Q: What surface does the binder cover? The target is a 2Fe-2S iron-sulfur cluster-binding protein from Pseudonocardia: MERSRMAGRIRVLPSGVTFHVADDESVFAAATRQGVRWPSVCQGDCECGVCYMVVEDGADRLNPRSRQEADRLALGLKANEPRARLACRTHLHGDVTVTRRGVRAHG
The starting nanobody is: QVQLVESGGGLVQPRGSLRLSCAASGFTSSIFLMSWYRQAPGKEREMVSTINIGSGLTNYSDSVKGRFTISRDNAKNTVYLHMNSLKPEDTAVYYCNAETDYDEPWGQGTQVTVSS

Structure prediction before any mutation:
């Protein structure tokens, strides 16, 4: 269970925070596991849309959007941003770079 | 640029109520999300409530759901946090936060103390 097959690394701008995401976890879950604070009030339940991110590089290395994610994005904070994803529903198949203000590492 | 000023904090007894205000000024048309966070002594700052400026949709953490209400005065650039049924664990510095296309400004915080 400790081996990852489709792991990736995510870099978050503008903070520069970087962390690994295992193949069976979302970006949000990986952040939580590694002490990286990602804005959210629903704690990753795909209910609030606050965990958005804008993909700058690596969009072809992400899982496809589910209908739930797409609907939440369409009603949410970044409705007019086609590069937007929800960190709580995004899995990596390689390295990506995203923009999300408010992401922080804790010492 | 957007500036945020919180007010309304204070000392209150358990089961009491308090209303916090967050007044926004500057380029307020750029704001798409307003949020309340809190930070208790020795704990990490946590988001407790949000309001989507465009849709009016609100969200709450499980710890405050049913007790706190976030609202916005459409005629003013002010967001409120109505806190009811207050408990000692609600003791914290409460911070207002806005998200804009340019930055993520914070207020200076307002202390809420619920006596035990």
């Amino acid at each position: 269970m400790e081996r990852s097959r489709m792991a990736g690394r995510i870099r978050v701008l503008p903070s520069g925070v970087t962390f690994h995401v295992a193949d069976d976890e979302s970006v949000f879950a990986a952040a939580t596991r590694q002490g990286v604070r990602w804005p959210s009030v629903c704690q990753g339940d795909c209910e609030c849309g606050v965990c958005y991110m804008v993909v700058e590089d690596g969009a072809d290395r992400l899982n496809p959007r589910s209908r739930q994610e797409a609907d939440r994005l369409a009603l949410g904070l970044k409705a007019n941003e086609p590069r937007a994803r929800l960190a709580c529903r995004t899995h990596l198949h390689g390295d990506v770079t995203v923009t999300r203000r408010g992401v922080r590492a804790h010492g | 640029q957007v500036q945020l000023v919180e007010s309304g904090g204070g000392l209150v007894q358990p089961r009491g109520s308090l209303r916090l205000s967050c007044a926004a000024s500057g380029f307020t048309s750029s704001i798409f999300l307003m949020s309340w966070y809190r930070q208790a002594p020795g704990k990490e700052r946590e988001m407790v409530s949000t309001i989507n400026i465009g849709s009016g949709l609100t969200n709450y953490s499980d710890s405050v759901k049913g007790r706190f209400t976030i609202s916005r005065d459409n005629a003013k650039n002010t967001v409120y946090l109505h806190m009811n049924s207050l408990k000692p664990e609600d003791t914290a510095v409460y911070y207002c936060n806005a998200e804009t296309d340019y930055d993520e400004p914070w207020g200076q915080g307002t202390q809420v103390t619920v006596s035990s």

A: It covers a largely nonpolar patch around target Val41, Val50, Tyr52 and Leu77, bordered by the basic Lys78, Arg100 and Arg101. Numbering is sequential along each chain. All structures and binding outcomes here are computed, with no experimental support.

Q: Each variant is compared with its parent, the best design so far. What does Leu33Trp+Thr50Val+Glu99Asp do?

A: It is expected to reduce affinity. In the parent, Leu33 rests on target Leu77, Thr50 meets target Val41, and Glu99 bonds to target Tyr52 and Arg100. A shorter acid might not reach, but the variant has no reliable placement to inspect.

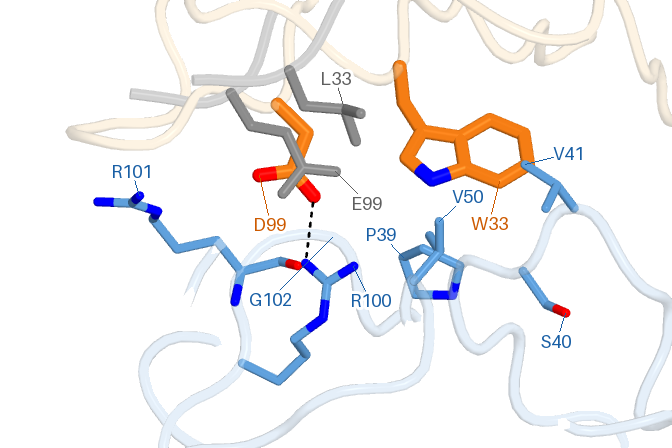
Glu99Asp and Leu33Trp near target Val50 and Arg100, with old side chains gray, new ones orange and target residues blue. Throughout, dashed lines are the polar contacts of just the one model drawn; the text counts only contacts that most of the models share.

Q: And Thr50Val alone?

A: Affinity is again expected to fall, and the binding position is uncertain. Replacing a hydroxyl with a methyl looks reasonable beside target Val41, so the contacts offer no explanation.

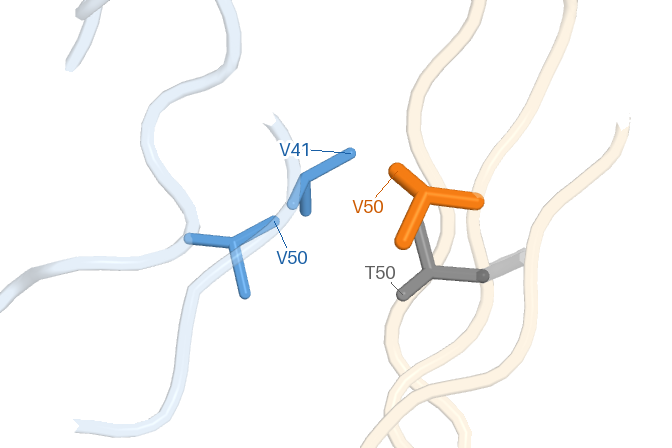
Thr50Val beside target Val41 and Val50.

Q: What about Asn52Trp in CDR2?

A: This is expected to reduce affinity. Binder Asn52 lies against target Leu77, but the tryptophan variant finds no dependable fit in this parent, for unclear reasons.

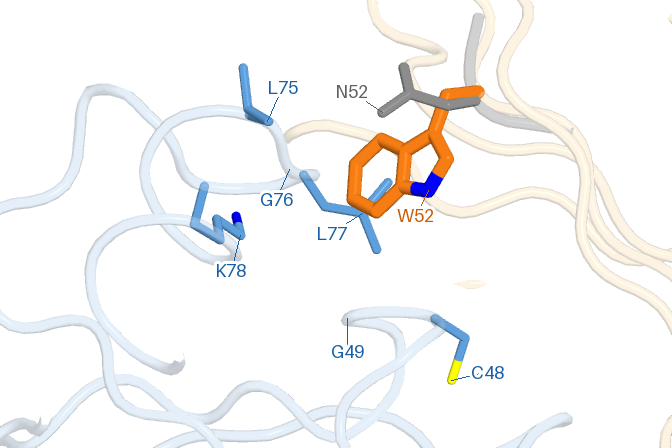
Asn52Trp overlaid on the parent's pose, near target Gly76 and Leu77.

Q: How does Glu104Asp in CDR3 fare?

A: It is expected to enhance affinity and becomes the parent. Glu104 only grazes target Arg101, whereas aspartate lies against it and forms a salt bridge, suggesting that the shorter acid is better positioned. The backbone hydrogen bond to that arginine passes from binder Tyr102 to Thr100. Binder Glu44 also gains contact with target Arg37, while Phe32 loses target Tyr52.

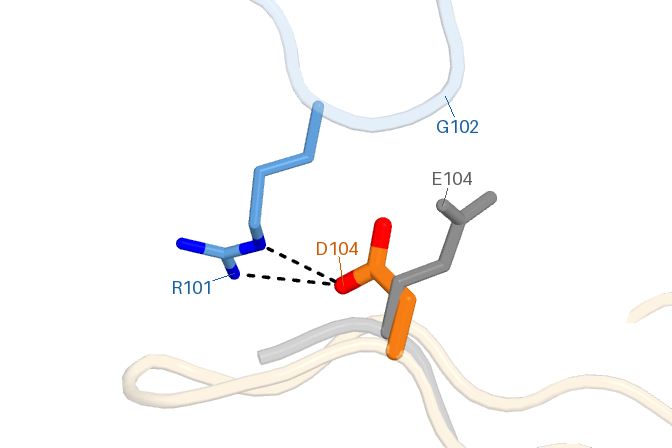
Glu104Asp beside target Arg101 and Gly102.

Q: What happens with Asn52Phe?

A: Enhanced affinity is expected, and the mutation carries forward. Where asparagine meets target Leu77, the ring covers target Gly49, Val50 and Gly76. Glycines leave backbone exposed, which probably suits a flat aromatic face. Binder Leu33 loses target Leu77, but Phe32 regains target Tyr52, and Ser55 adds a hydrogen bond to the backbone of target Leu75.

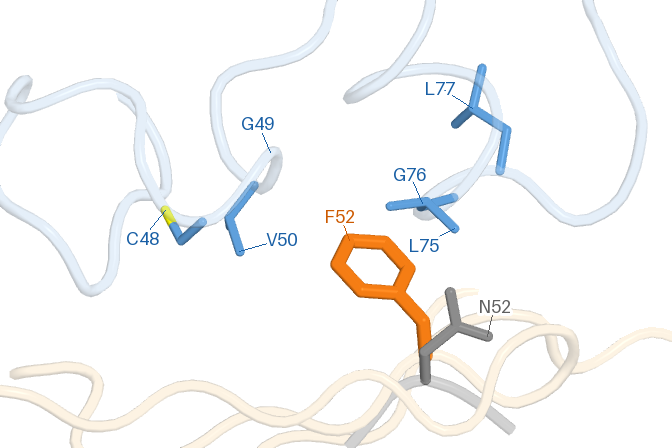
Asn52Phe among target Gly49, Val50 and Gly76.

Q: And Ser29Thr+Phe52Leu+Asp101Lys?

A: That is expected to reduce affinity sharply, with no credible complex. It removes the ring and puts a positive charge where binder Asp101 pairs with target Lys78. Ser29, which hydrogen-bonds to that lysine through backbone, also changes, so the blame cannot be assigned.

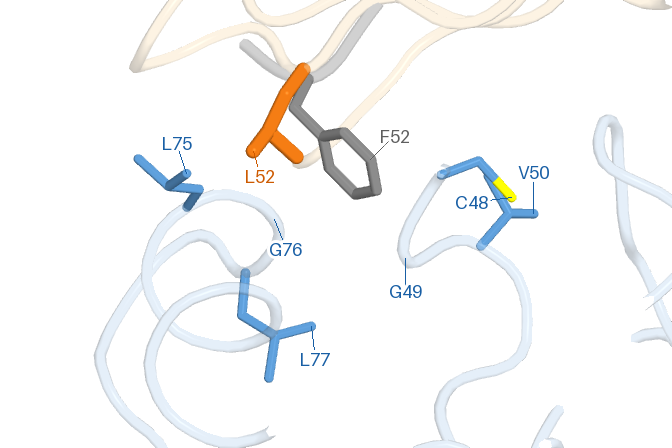
Phe52Leu overlaid on the parent's pose, near target Gly49, Val50 and Gly76.

Q: What does Thr50Val do in this parent?

A: Expected affinity is essentially unchanged, so the parent stays. Both side chains touch target Val41 and Val50. Small packing gains by binder Phe32 and Phe52 may be offset by Asn59 losing its hydrogen bond to the backbone of target Cys48. The same mutation can evidently behave differently in different backgrounds.

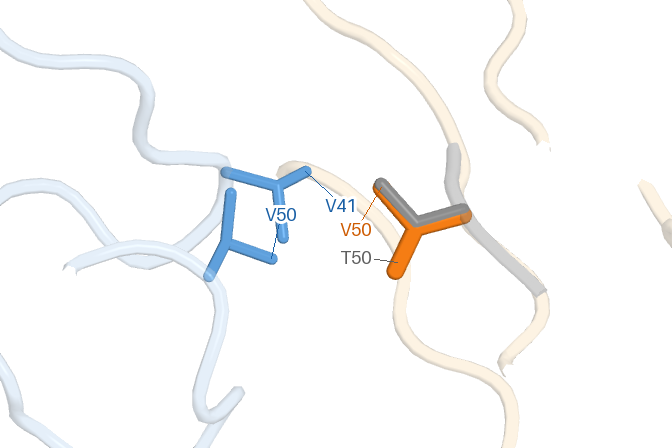
Thr50Val against target Val41 and Val50.

Q: How about Ser30Thr+Phe32Tyr+Asp103Thr?

A: A large reduction in affinity is expected, and the placement is unreliable. Binder Phe32 sits against target Tyr52 and Lys78, where an added hydroxyl may be awkward. Ser30 and Asp103 only skim the target, but neither can be ruled out.

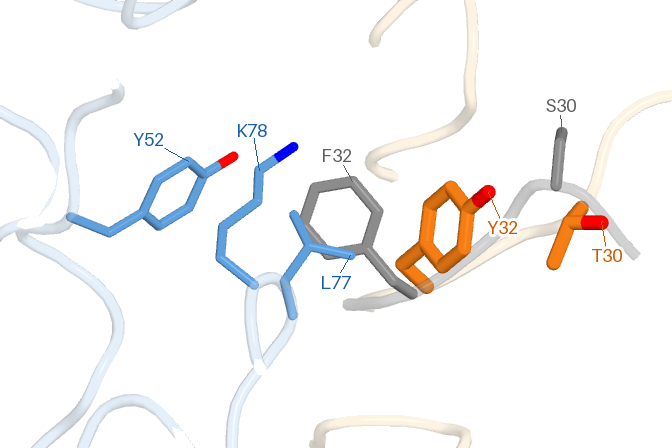
Phe32Tyr and Ser30Thr near target Tyr52, Leu77 and Lys78.

Q: What comes of Phe52Thr+Asn59Leu+Glu99Ile?

A: Affinity is expected to drop steeply, with no convincing fit. The binder gives up its ring over the glycines, the amide that bonds to target Cys48, and the acid that holds target Tyr52 and Arg100. Any of these losses could matter.

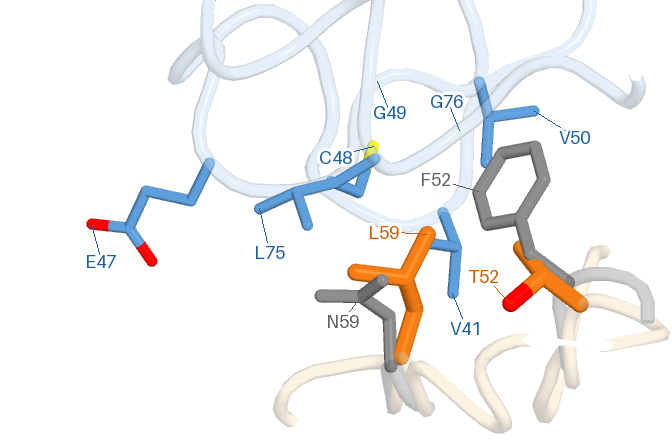
Phe52Thr and Asn59Leu overlaid on the parent's pose, near target Cys48, Gly49 and Val50.

Q: And Ser29Ala+Ser55Glu+Asp101Gly?

A: These are expected to reduce affinity greatly, leaving the complex unresolved. Glycine cannot keep the salt bridge to target Lys78, and glutamate is a poor substitute for serine as a donor to target Leu75's backbone. Their effects cannot be separated from that of Ser29Ala.

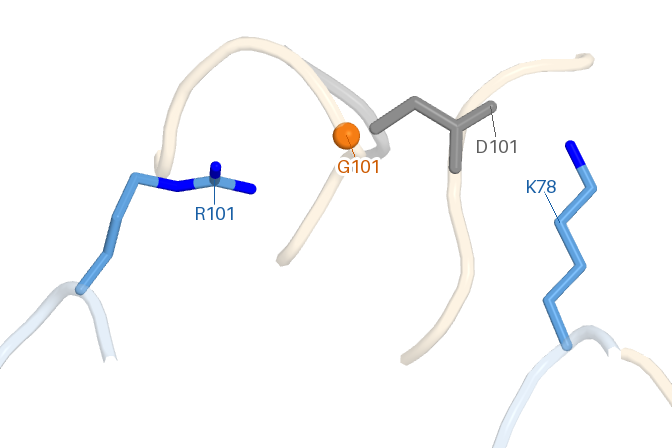
Asp101Gly overlaid on the parent's pose, near target Lys78 and Arg101.

Q: What does Asp103Gly do alone?

A: It is expected to reduce affinity severely, and no trustworthy placement emerges. Binder Asp103 hardly reaches target Arg101, so direct contacts do not explain this. An effect on this parent's CDR3 shape is possible.

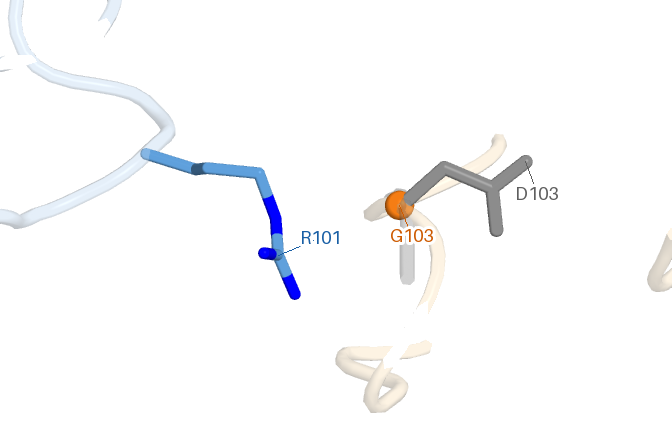
Asp103Gly overlaid on the parent's pose, near target Arg101.

Q: How does Ser29Tyr+Phe32Trp+Leu57Gln compare?

A: Lower affinity is expected. Trp32 adds target Gly76 and Leu77 to the phenylalanine's contacts, but Tyr29 loses the hydrogen bond to target Lys78, and Gln57 stays peripheral. Binder Met47 and Thr50 also lose target Ser40 and Val41, respectively. Extra contact at one edge may come at the expense of the other.

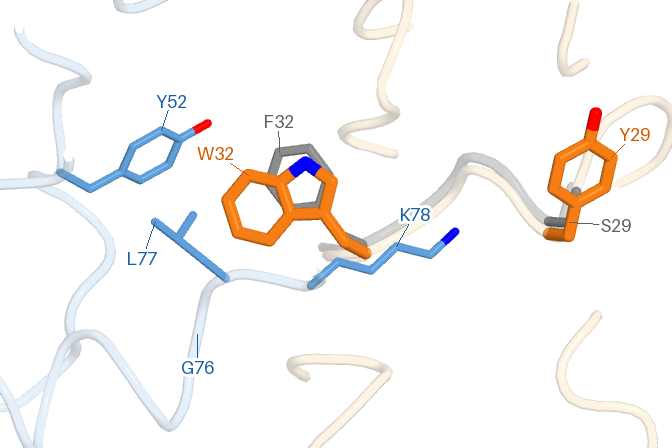
Phe32Trp and Ser29Tyr near target Tyr52, Gly76, Leu77 and Lys78.

Q: What about Ser30Gln+Phe52His+Thr100Tyr?

A: The expected reduction in affinity is large, with no settled binding position. Histidine is smaller and more polar than the phenylalanine covering target Val50. Tyrosine might also disturb binder Thr100's backbone bond to target Arg101, while Ser30 has little contact to lose.

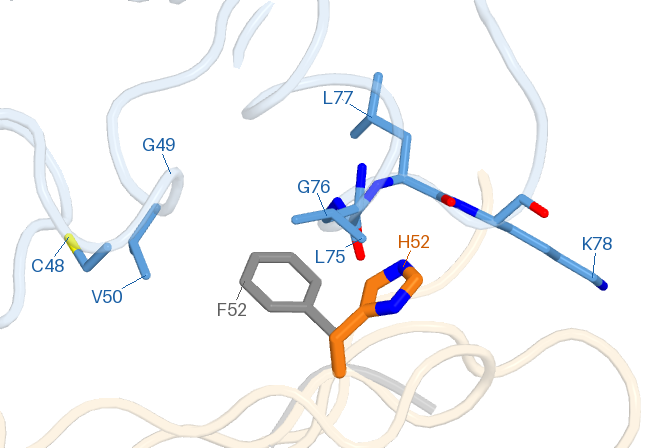
Phe52His overlaid on the parent's pose, near target Gly49, Val50 and Gly76.

Q: And Ser55Asn+Asn59Leu+Tyr102Trp?

A: Affinity is expected to fall a long way, and the fit is uncertain. Binder Tyr102 is marginal, but Ser55 and Asn59 bond to the target backbone at Leu75 and Cys48. Leucine's side chain cannot hydrogen-bond, and asparagine has a different reach from serine, so either could contribute.

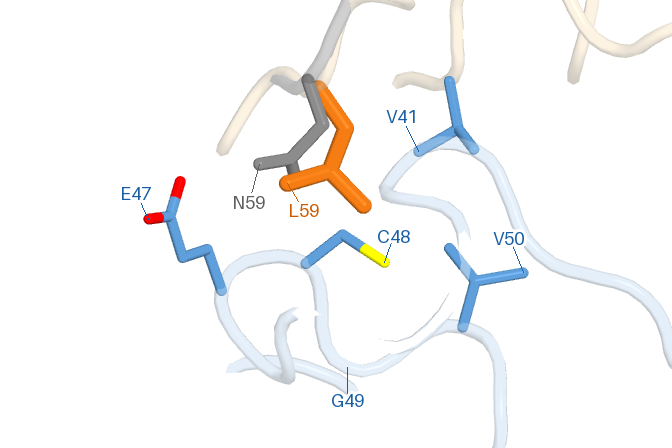
Asn59Leu overlaid on the parent's pose, near target Val41, Glu47 and Cys48.

Q: What is the effect of Phe52Glu?

A: It is expected to reduce affinity. Glutamate forms a salt bridge with target Arg72 and touches Leu77, but abandons the ring's contacts. Binder Ser55 loses target Leu75, and Asp101 loses its bridge to target Lys78. The new charge pair apparently cannot make up for all this.

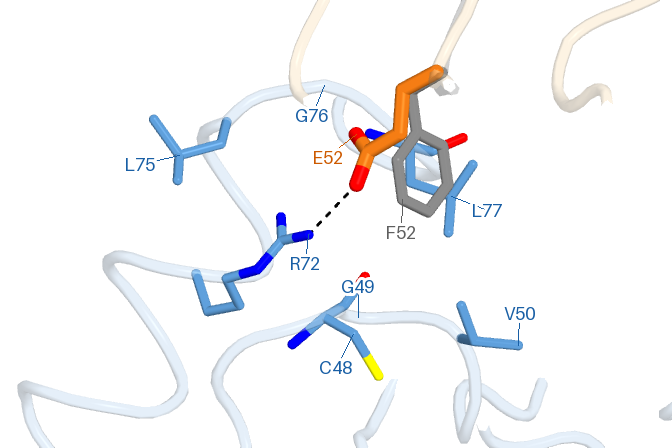
Phe52Glu near target Gly49, Val50, Arg72 and Leu77.

Q: How does Thr50Val+Phe52Trp+Asp101Glu fare?

A: The combination is expected to enhance affinity and becomes the parent. Binder Trp52 keeps the phenylalanine's contacts, adds target Tyr52 and Leu77, and hydrogen-bonds to target Cys48's backbone, presumably through its ring NH. Binder Asn59 shifts its bond from there to target Glu47's backbone. Binder Val50 and Glu101 preserve their predecessors' contacts. Tryptophan is a plausible contributor, but it is not isolated here, and its earlier result suggests that it depends on its surroundings.

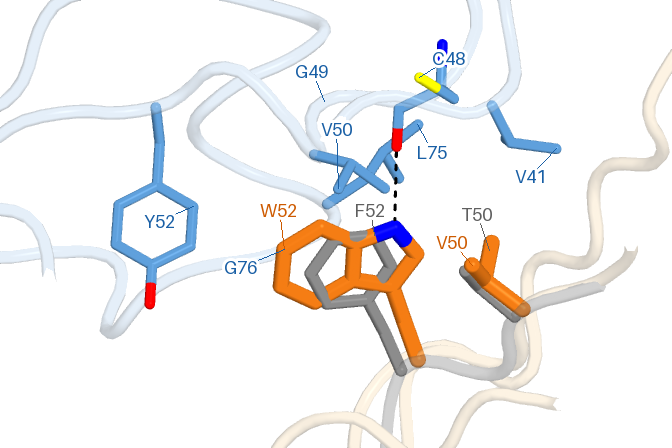
Phe52Trp and Thr50Val near target Val41, Cys48, Val50 and Tyr52.

Q: What about Leu57Pro?

A: No appreciable change in affinity is expected, so it is not kept. Leucine brushes target Glu47, Arg72 and Leu75, while proline settles against Leu75. This edge contact seems to add little.

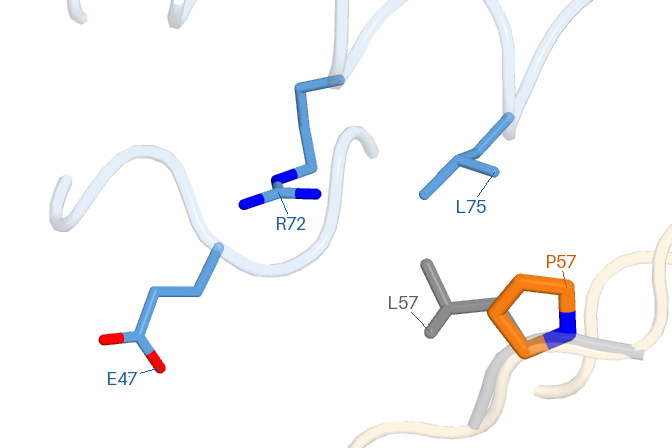
Leu57Pro near target Glu47, Arg72 and Leu75.

Q: And Asp104Glu?

A: The reversal is expected to reduce affinity. Glutamate still touches target Arg101 and bonds to target Gly102's backbone, but the salt bridge disappears. The backbone bond to the arginine returns from binder Thr100 to Tyr102. Both directions of this swap suggest that the acid's length matters.

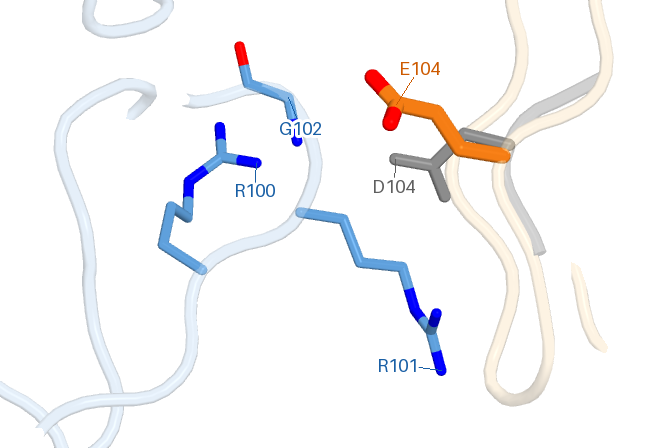
Asp104Glu near target Arg100, Arg101 and Gly102.

Q: What does Glu101Asp+Tyr102Gly+Asp103Gly do?

A: Expected affinity stays about level, and the parent is retained. Binder Asp101 keeps the bridge to target Lys78 and adds a backbone bond to target Arg101. The glycines, like the residues they replace, scarcely touch that arginine. Asp103Gly is tolerated in this company, so its earlier penalty appears to depend on context.

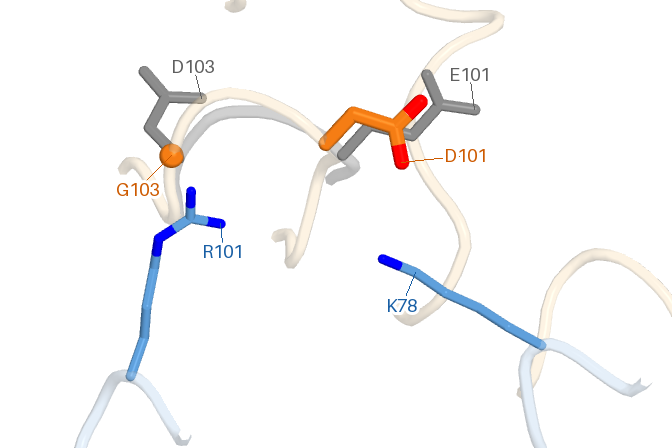
Glu101Asp and Asp103Gly near target Lys78 and Arg101.

Q: Which design is best overall?

A: The one carrying Thr50Val+Asn52Trp+Asp101Glu+Glu104Asp. It is expected to enhance affinity greatly over the start, although confidence in its modelled interface is only moderate. Its sequence is: QVQLVESGGGLVQPRGSLRLSCAASGFTSSIFLMSWYRQAPGKEREMVSVIWIGSGLTNYSDSVKGRFTISRDNAKNTVYLHMNSLKPEDTAVYYCNAETEYDDPWGQGTQVTVSS

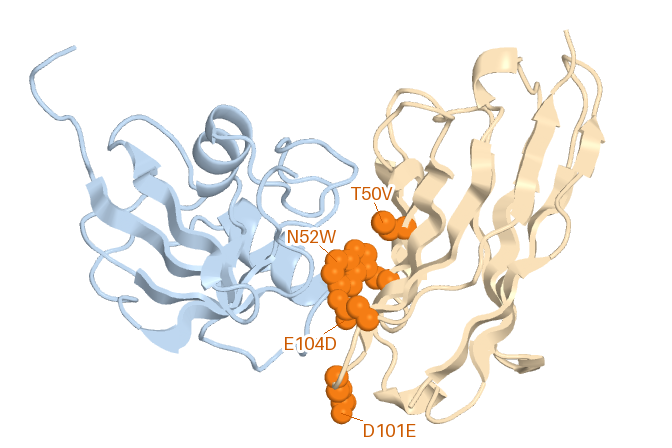
The final complex, with the target pale blue, the binder pale orange and side chains that differ from the start as orange spheres.

Q: What does this target want from a binder?

A: The predictions favor a large aromatic at binder position 52, covering target Gly49, Val50 and Gly76: phenylalanine or, in a suitable background, tryptophan. Binder Met47 and a valine or threonine at 50 cover the target's valines, and Phe32 meets target Tyr52. Binder Ser55 and Asn59 supply hydrogen bonds to exposed target backbone.

Around this center, the predictions favor acids facing the target's basic residues: binder Glu44 at Arg37, Glu99 at Arg100, either acid at 101 for Lys78, and Asp104 at Arg101. Only the preferences at 52 and 104 rest on single mutations that improve the design, and the others are more tentative.

They argue against glutamate at binder 52 or 104, and against combinations that strip away the ring, the backbone bonds or the acids. Even a lightly contacting residue such as binder Asp103 needs checking in each new background.